A glutamine on a loop just beyond a helix is the most distinctive residue of this site on 60S ribosomal protein L12 from Panagrolaimomorpha, offering a nanobody both hydrogen bonds and a surface to pack against. All structures and binding effects described here were computed, and experiments might show otherwise.

Target: MQPKELPKIIYLRCVGGELAAPAILARKVGVHGLSPKQISADLAVATQDWKGQTVTCKLTIQNKVAKVEVVPSASNLLLKELNLSPNDLKKIKNVRQKGNLQFDQVIDVARQMRSRSMAKKLEGTVKEILGTAQHIGFTVNGQTPHDICDQINTGELKVPEE

Starting nanobody: QVQLVESGGGLVQAGGSLRLSCAASGATLSRFTMTWFRQAPGKEREFVAAVSRTGGNTTYLPSVKGRFTISRDNAKNTVYLQMSSLKPEDTAVYYCGGIKRIGGIVTLLYYYWGQGTQVTVSS

Predicted complex (target, then binder):
């Protein structure tokens, strides 16, 4: 039996649906025996649904073959919940009018982010997502994410255990 | 089994046009991001174009942008590559490919390939 090679994991930031110049990728993927040109194509194809947005891709490398996964950020997921693009946000001058999320949408994003969160409970991950929403300029149930966080802390607003 | 069958290739004079088709059986293409790649003898496979599942997003190799158009007709389970202003350097076997979504958002690239269709552009 040949010894199993343990997979290596690297993360690359890319602009969704864009074909990155191979030279940009060469240092990061060439050391693993991967073709920068082929990886650029794979990333562009994998990220078609995220066109124009900066997203992170996880490459799992084994036997000089890479499997690509798209790892959306909290901000990518929040924008998708509202069907907004980064260009849509640039058109909005007033921070308080950029978009309004329902609390259930915040919970849904938190669940998708759960495995990448350092928080011990879903509630902690929800607060992280609320922080992202605050930074972008979104409201939640018509309120600031800060106010929603306060309601969670006081118990006025309940977060499911999972 | 997923089968992709390319057609529409042939010999064409430089400056001419061709429309490649990729018909699928054994799978519903509306669940796939679809691609065209090409390979000339002695060269590595080269990405040409991709189209999102709904057709709303496309990506092109810079050397073909403005000359080639990828499109899809999900009702006919078919993907197209309209090629115009063809050049001798476009000579290659053209392959249709699809990427199936596994694991929710988009997690893995599982390429399904056809047999290819030859495009030859004479000067």
């Amino acid at each position: 039996m040949q010894p199993k090679e343990l997979p290596k994991i690297i993360y690359l930031r890319c602009v969704g649906g864009e074909l990155a110049a191979p030279a940009i990728l060469a240092r990061k993927v060439g050391v693993h025996g991967l073709s920068p040109k082929q990886i650029s194509a794979d990333l562009a194809v994998a990220t078609q649904d995220w066109k124009g947005q900066t997203v992170t891709c996880k490459l799992t490398i084994q036997n000089k073959v890479a499997k690509v996964e798209v790892v959306p950020s909290a901000s990518n997921l929040l924008l998708k919940e509202l069907n907004l693009s980064p260009n849509d946000l640039k058109k909005i001058k007033n921070v308080r009018q950029k978009g309004n999320l329902q609390f259930d949408q915040v919970i849904d994003v938190a669940r998708q982010m759960r495995s990448r969160s350092m928080a011990k409970k879903l509630e902690g991950t929800v607060k992280e997502i609320l922080g992202t929403a605050q930074h972008i300029g979104f409201t939640v149930n018509g309120q600031t994410p800060h106010d929603i966080c306060d309601q969670i802390n006081t118990g006025e607003l309940k977060v499911p255990e999972e | 089994q997923v089968q992709l069958v390319e057609s529409g290739g042939g010999l064409v004079q430089a400056g001419g046009s061709l429309r490649l088709s990729c018909a699928a059986s054994g799978a519903t293409l509306s669940r796939f991001t679809m691609t065209w790649f090409r390979q000339a003898p002695g060269k590595e496979r080269e990405f040409v174009a991709a189209v999102s599942r709904t057709g709303g997003n496309t990506t092109y190799l810079p050397s073909v942008k403005g000359r080639f158009t990828i499109s899809r007709d999900n009702a006919k389970n078919t993907v197209y590559l309209q090629m115009s202003s063809l050049k001798p350097e476009d000579t290659a076997v053209y392959y249709c490919g699809g990427i199936k979504r596994i694991g929710g958002i988009v997690t893995l690239l599982y390429y399904y390939w056809g047999q290819g269709t030859q495009v030859t552009v004479s000067s």

Residues are numbered sequentially along each chain, not by an antibody scheme. The nanobody's CDR1 and CDR2 surrounded that glutamine, Gln48, while its framework covered target Ala41 and Val45 on the helix and CDR3 reached toward the strand at Val68–Val70. Each mutant was compared with the parent, the best design up to that point. Changes always refer to the nanobody.

## Mutant 1: N57Q+I105F+L109W

In CDR2, Asn57 hydrogen-bonded to the backbone of target Gln48 and lay against Lys51. In CDR3, Ile105 touched target Trp50, Pro72, Leu77 and Gln112, and Leu109 touched Ala46 and Val68. The mutant was predicted to destabilize the complex. Gln57 lost the hydrogen bond, perhaps through its extra length, and neither aromatic ring found a firm seat. The bond from nanobody Tyr111 to target Asp42 also disappeared.

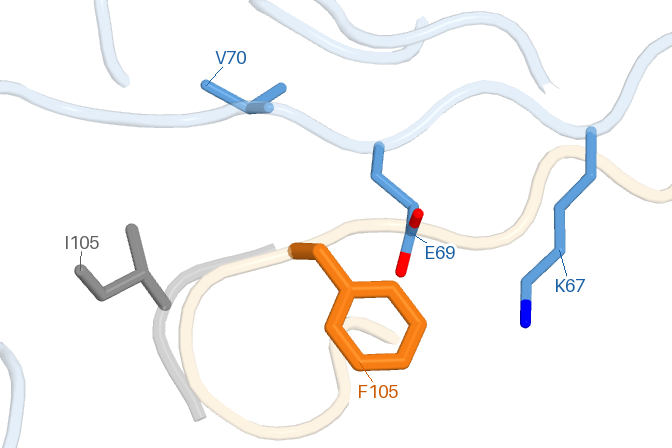
I105F near target Lys67, Glu69 and Val70, with the old binder overlaid on the new pose (old side chain gray, new orange, target blue). The close-ups each come from a single predicted structure, whose polar contacts are dashed; only those that persist from model to model count as bonds in the text.

## Mutant 2: A50N+L109Y

Ala50 of CDR2 rested on target Gln48, and Leu109 on Ala46 and Val68. Replacing both was predicted to destabilize the complex. Asn50 shifted to target Val45, Tyr109 hydrogen-bonded to Lys67, and nanobody Thr35 and Phe37 lost their hold on the helix. The larger residues may have disturbed the fit there.

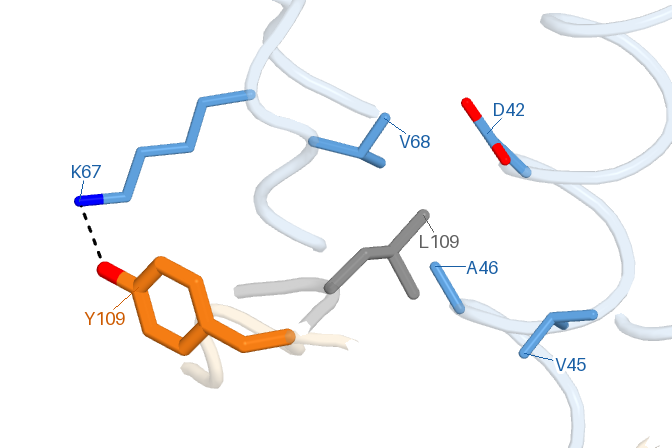
L109Y with target Ala46, Lys67 and Val68.

## Mutant 3: I105P

Here Ile105, with its contacts to target Trp50, Pro72, Leu77 and Gln112, was replaced alone. Predicted stability was essentially unchanged. Proline only grazed Gln112 and Arg116, suggesting that the isoleucine's packing had contributed little overall.

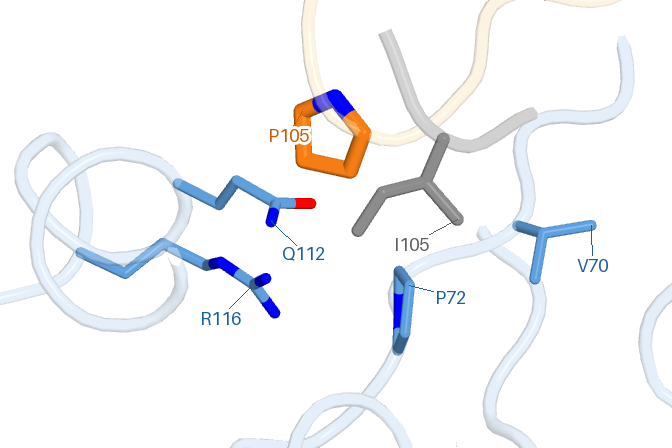
I105P near target Pro72, Gln112 and Arg116, with the old binder overlaid on the new pose.

## Mutant 4: L109N

A polar amide replaced the leucine lying on target Ala46 and Val68. The complex was predicted to be about as stable as before. Asn109 made no lasting contact, so the leucine's packing seemed dispensable in this parent and its loss an unlikely sole explanation for mutants 1 and 2.

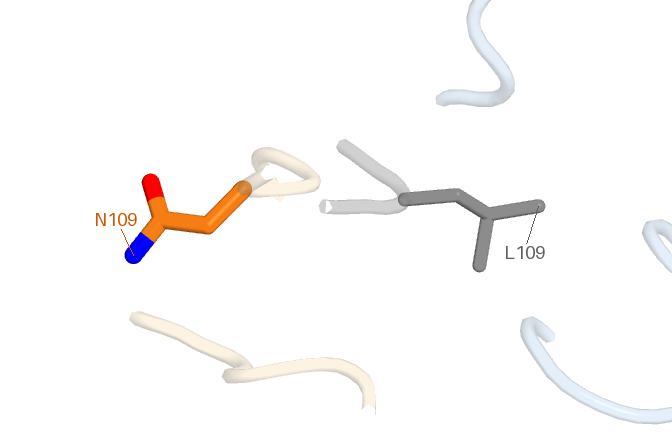
L109N, with the old binder overlaid on the new pose and no target residue near enough to draw.

## Mutant 5: V51A+S52H+T107D

Val51 and Ser52 of CDR2 lightly touched target Gln48, with Ser52 also near Asp49, while Thr107 of CDR3 brushed Val68 and Glu69. The three changes were predicted to destabilize the complex severely, and no reliable binding pose emerged. Histidine may have crowded the Gln48 loop, or aspartate repelled Glu69.

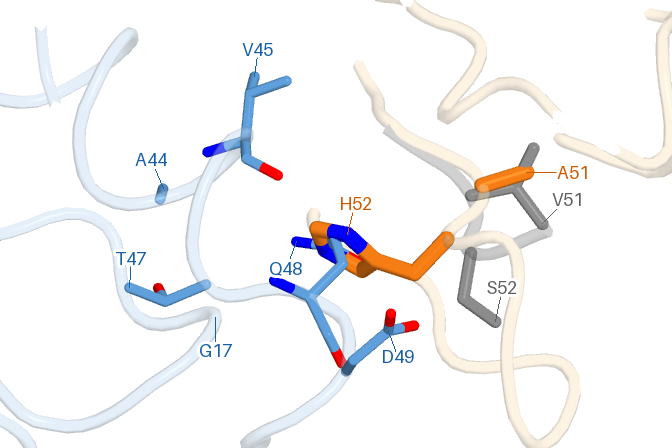
S52H and V51A near target Gln48 and Asp49, overlaid on the parent's pose.

## Mutant 6: N57W+L109F

Aromatic residues replaced Asn57, bonded to the target's Gln48 backbone, and Leu109, seated on Ala46 and Val68. The predicted effect was negligible. Trp57 hydrogen-bonded to the backbone of target Gly17 and spread over Ala44, Val45, Gln48 and Lys51. Those gains may have offset losses elsewhere, since Phe109 found no steady partner and nanobody Thr35, Phe37 and Phe47 lost helix contacts.

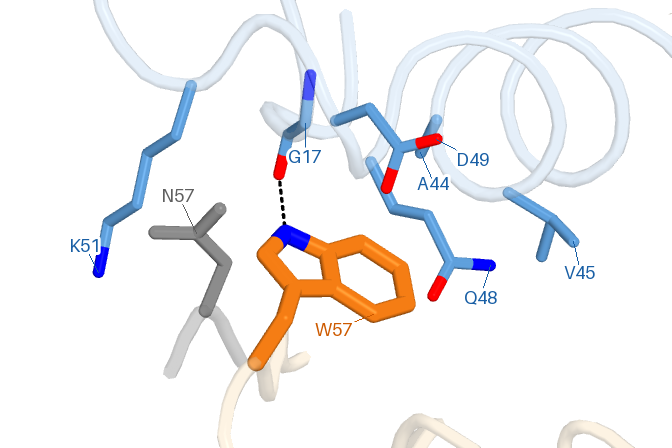
N57W among target Gly17, Val45, Gln48 and Lys51.

## Mutant 7: R101L

Arg101 of CDR3 formed a salt bridge with target Asp49 and also lay close to the positive Lys80. Leucine was predicted to stabilize the complex, and this mutant became the parent. Leu101 made only slight contact with Asp49. Relief of repulsion from Lys80 probably outweighed the lost bridge, especially as nanobody Arg53 already paired with Asp49.

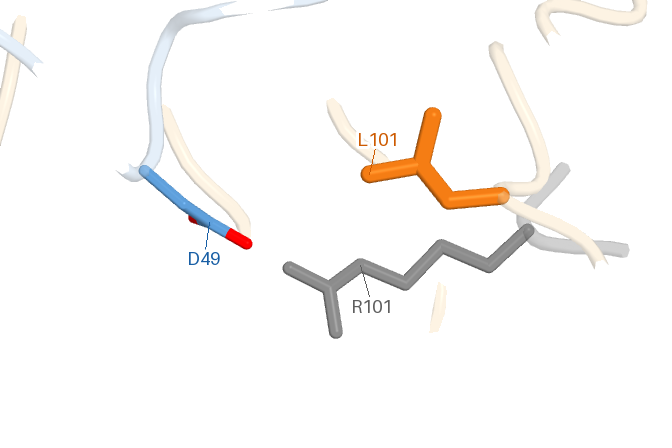
R101L beside target Asp49.

## Mutant 8: S52A+I105G

Ser52 skimmed target Gln48 and Asp49, and Ile105 now packed only against Pro72. Shrinking both was predicted to stabilize the complex, and both changes were kept. Ala52 settled on Gln48. Gly105 made little contact, but neighboring Val106 gained packing on target Val71, and Thr107 formed a backbone-to-backbone hydrogen bond with Val70. Glycine's flexibility may have let CDR3 align with the strand, although neither change was tested alone.

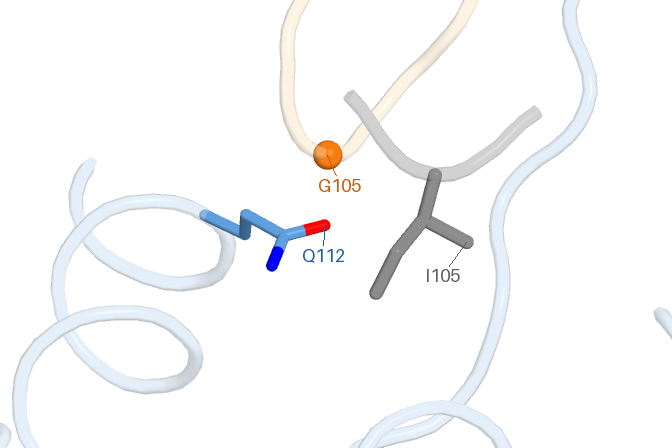
I105G near target Gln112, with the old binder overlaid on the new pose.

## Mutant 9: T33D+T35G+R53Y

In CDR1, Thr33 lay against target Gln48 and Thr35 grazed Val45. Arg53 of CDR2 paired with Asp49, close to Lys80. A large destabilization was predicted, with no dependable pose. The mutant gave up the remaining salt bridge to Asp49 and put an acid near it, either of which could have been costly.

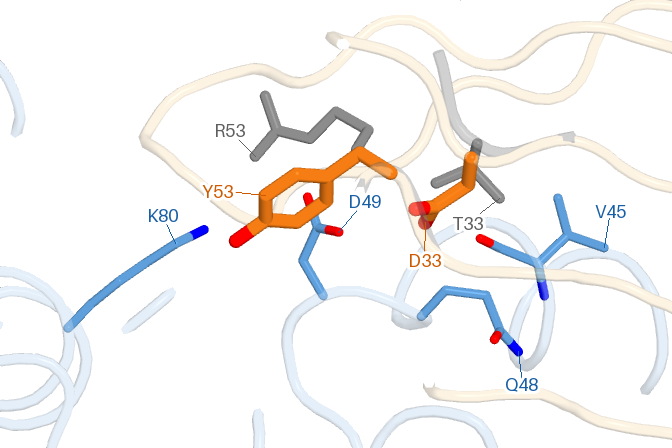
R53Y and T33D near target Gln48, Asp49 and Lys80, overlaid on the parent's pose.

## Mutant 10: V106M+L109I

Val106 contacted target Glu69, Val71 and Arg116. Leu109 now touched Asp42 as well as Ala46 and Val68, and shared a backbone hydrogen bond with Val68. These changes were predicted to destabilize the complex. Met106 retained only Arg116, while Ile109 lost Asp42 and the backbone bond. Both side chains remained hydrophobic, so shape probably mattered along this strand.

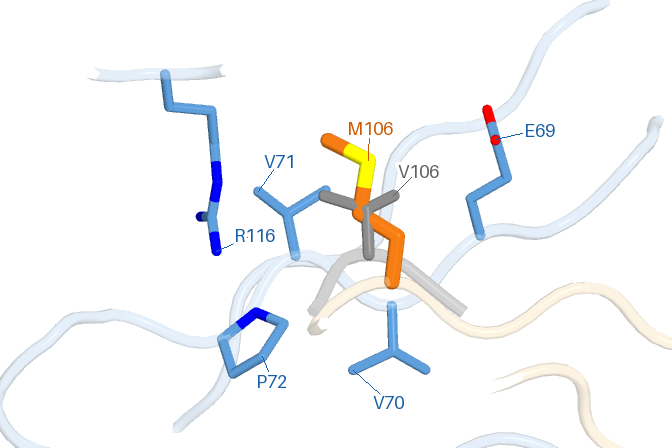
V106M with target Glu69, Val71 and Arg116.

## Mutant 11: V106L+T107S

Val106 lay across target Glu69, Val71 and Arg116, next to the backbone bond from Thr107 to Val70. The complex was predicted to be less stable after both were replaced. Leu106 kept only Val71, and Ser107 lost the bond. Valine and threonine branch at the beta carbon and favor extended backbones, so removing both may have loosened the strand pairing.

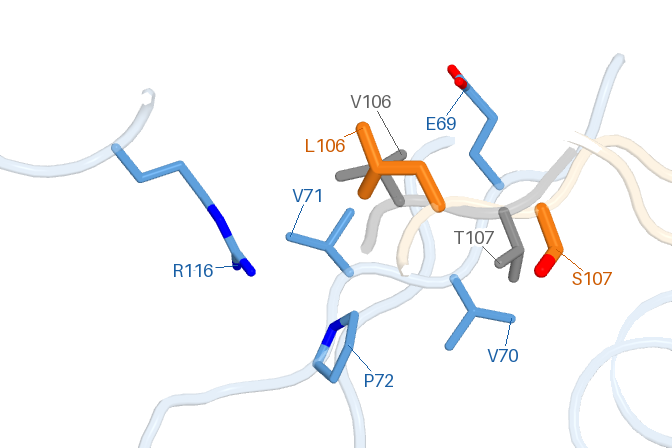
V106L and T107S along target Glu69, Val70 and Val71.

## Mutant 12: T33R+R53T

Thr33 rested on target Gln48, and Arg53 supplied the salt bridge to Asp49. Moving the arginine to position 33 was predicted to destabilize the complex greatly, and no credible pose was found. As in mutant 9, both positions changed together, so crowding at Gln48 could not be separated from loss of the bridge.

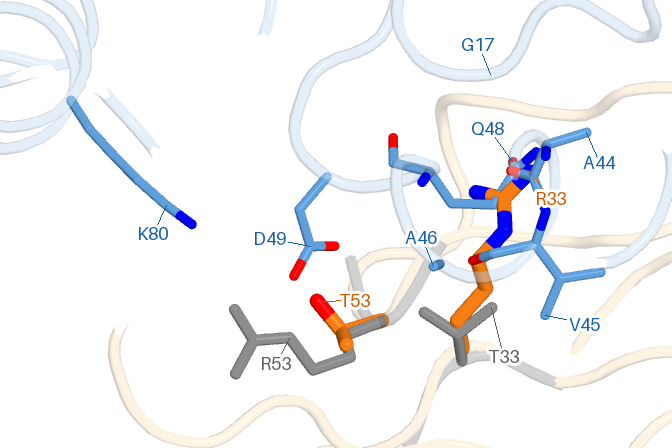
T33R and R53T near target Gln48 and Asp49, overlaid on the parent's pose.

## Mutant 13: G56D+I102R+Y110H

Gly56 of CDR2 and Ile102 and Tyr110 of CDR3 had no persistent target contacts. Together, their replacements were predicted to stabilize the complex, and all three passed into the parent. Asp56 hydrogen-bonded through its backbone to target Lys51, whose positive charge might also favor a nearby acid. Arg102 and His110 still had no steady partners, so the contacts explained the gain only in part.

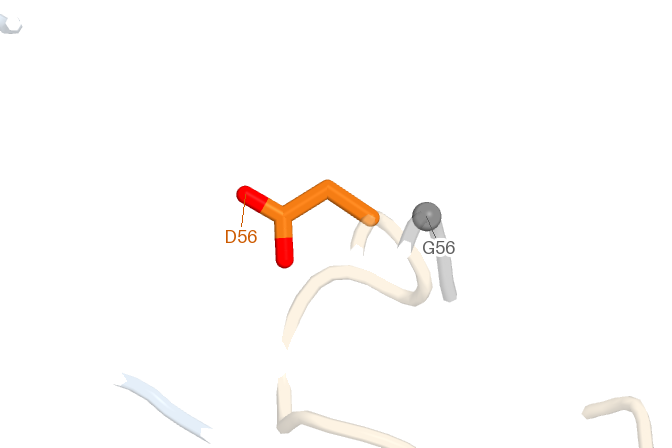
G56D, with no target residue near enough to draw.

## Mutant 14: A52Q+L108N

Ala52 sat against target Gln48, and Leu108 of CDR3 against Glu69. Making both polar was predicted to destabilize the complex. Gln52 gained a hydrogen bond to target Asp49, but Asn108 left Glu69, Val106 slipped off Val71 and Arg116, and Thr107 lost its bond to Val70. The looser hold on the strand apparently outweighed the new bond.

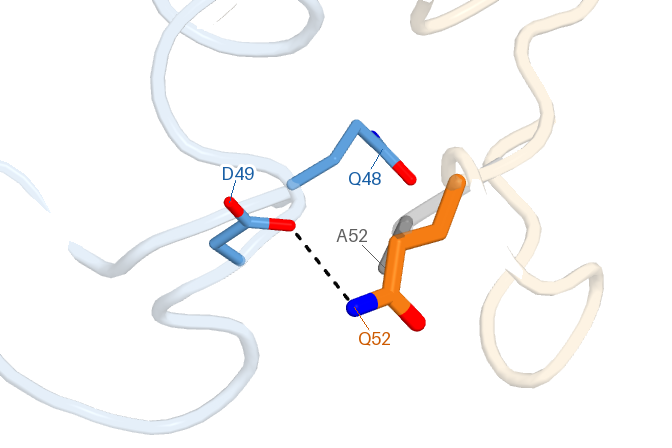
A52Q beside target Gln48 and Asp49.

## Mutant 15: N57L+T59D

Asn57 bonded to the target's Gln48 backbone and touched Lys51. Thr59, also in CDR2, hydrogen-bonded to Gln48 and the Gly17 backbone while resting on Leu19. The predicted destabilization was severe, leaving no trustworthy pose. Neither new side chain could donate a hydrogen bond to a backbone carbonyl, and aspartate probably suited the nonpolar Leu19 poorly.

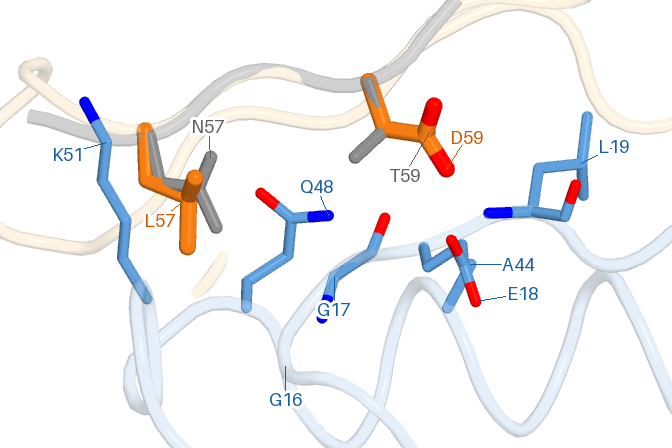
T59D and N57L near target Gly17, Leu19 and Gln48, overlaid on the parent's pose.

## Mutant 16: T107W+L108V

Thr107 paired through its backbone with target Val70, and Leu108 lay on Glu69. These changes were predicted to leave stability about the same, and the parent was retained. Trp107 preserved the bond and packed against Val70 and Pro72, while Val108 touched Lys67 and Glu69. This may have compensated for nanobody Val106 losing Val71 and Arg116.

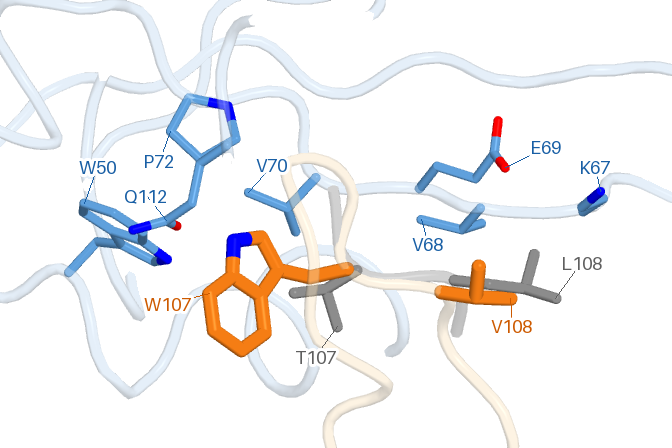
T107W and L108V with target Lys67, Glu69, Val70 and Pro72.

## Mutant 17: N57L

Asn57, which bonded to the target's Gln48 backbone and touched Lys51, was now changed alone. Leucine was predicted to destabilize the complex. It still touched Lys51 and bonded to Gln48 through its own backbone, but the side-chain hydrogen bond was gone, the likely cost. The milder effect than in mutant 15 suggested that T59D had added to the damage there.

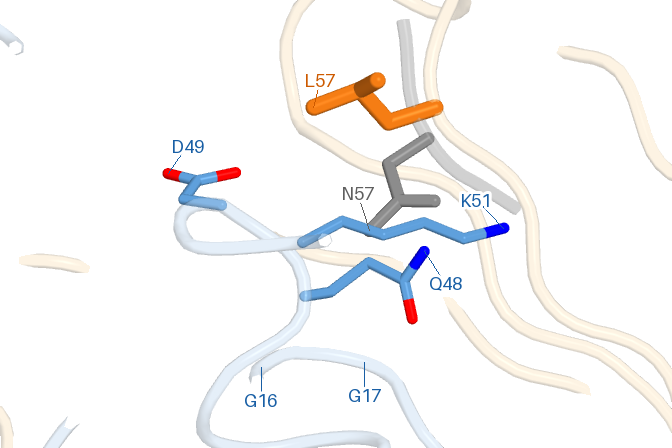
N57L beside target Gln48 and Lys51.

## What the target favors

The best design was mutant 13, carrying S52A+G56D+R101L+I102R+I105G+Y110H. It had a confidently modelled interface and was predicted to form a much more stable complex than the starting nanobody.

Final nanobody: QVQLVESGGGLVQAGGSLRLSCAASGATLSRFTMTWFRQAPGKEREFVAAVARTGDNTTYLPSVKGRFTISRDNAKNTVYLQMSSLKPEDTAVYYCGGIKLRGGGVTLLHYYWGQGTQVTVSS

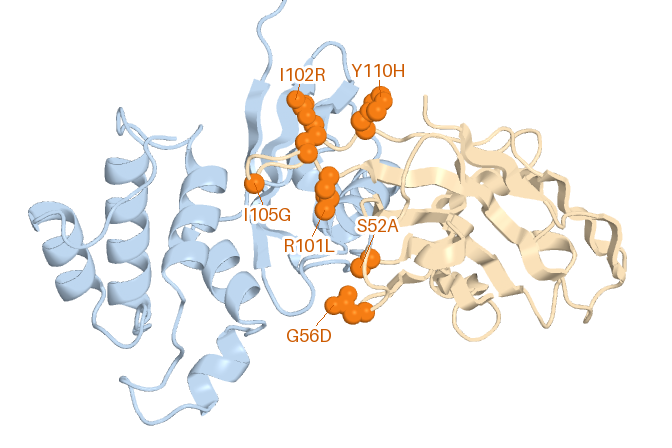
The final complex, with the target pale blue, the nanobody pale orange and the side chains that differ from the start as orange spheres.

Around target Gln48, the predictions favored compact nanobody residues (Thr33, Ala50 and Ala52) and hydrogen-bond donors at positions 57 and 59. They favored keeping Arg53 opposite target Asp49, with uncharged leucine at 101 in place of a second arginine near Lys80. Nanobody Phe37, Phe47 and Ile99 covered the helix's nonpolar face, flanked by bonds from Glu46 to target Lys37 and from Tyr111 to Asp42, although these five were never varied.

Along the target's strand, the preferred CDR3 had glycine at 105, valine at 106, a nonpolar residue at 108, and backbone bonds from positions 107 and 109 to target Val70 and Val68. The predictions argued against leucine at 57, an acid at 59, replacing Thr33 and Arg53 together, and changes that broke the backbone pairing with the strand.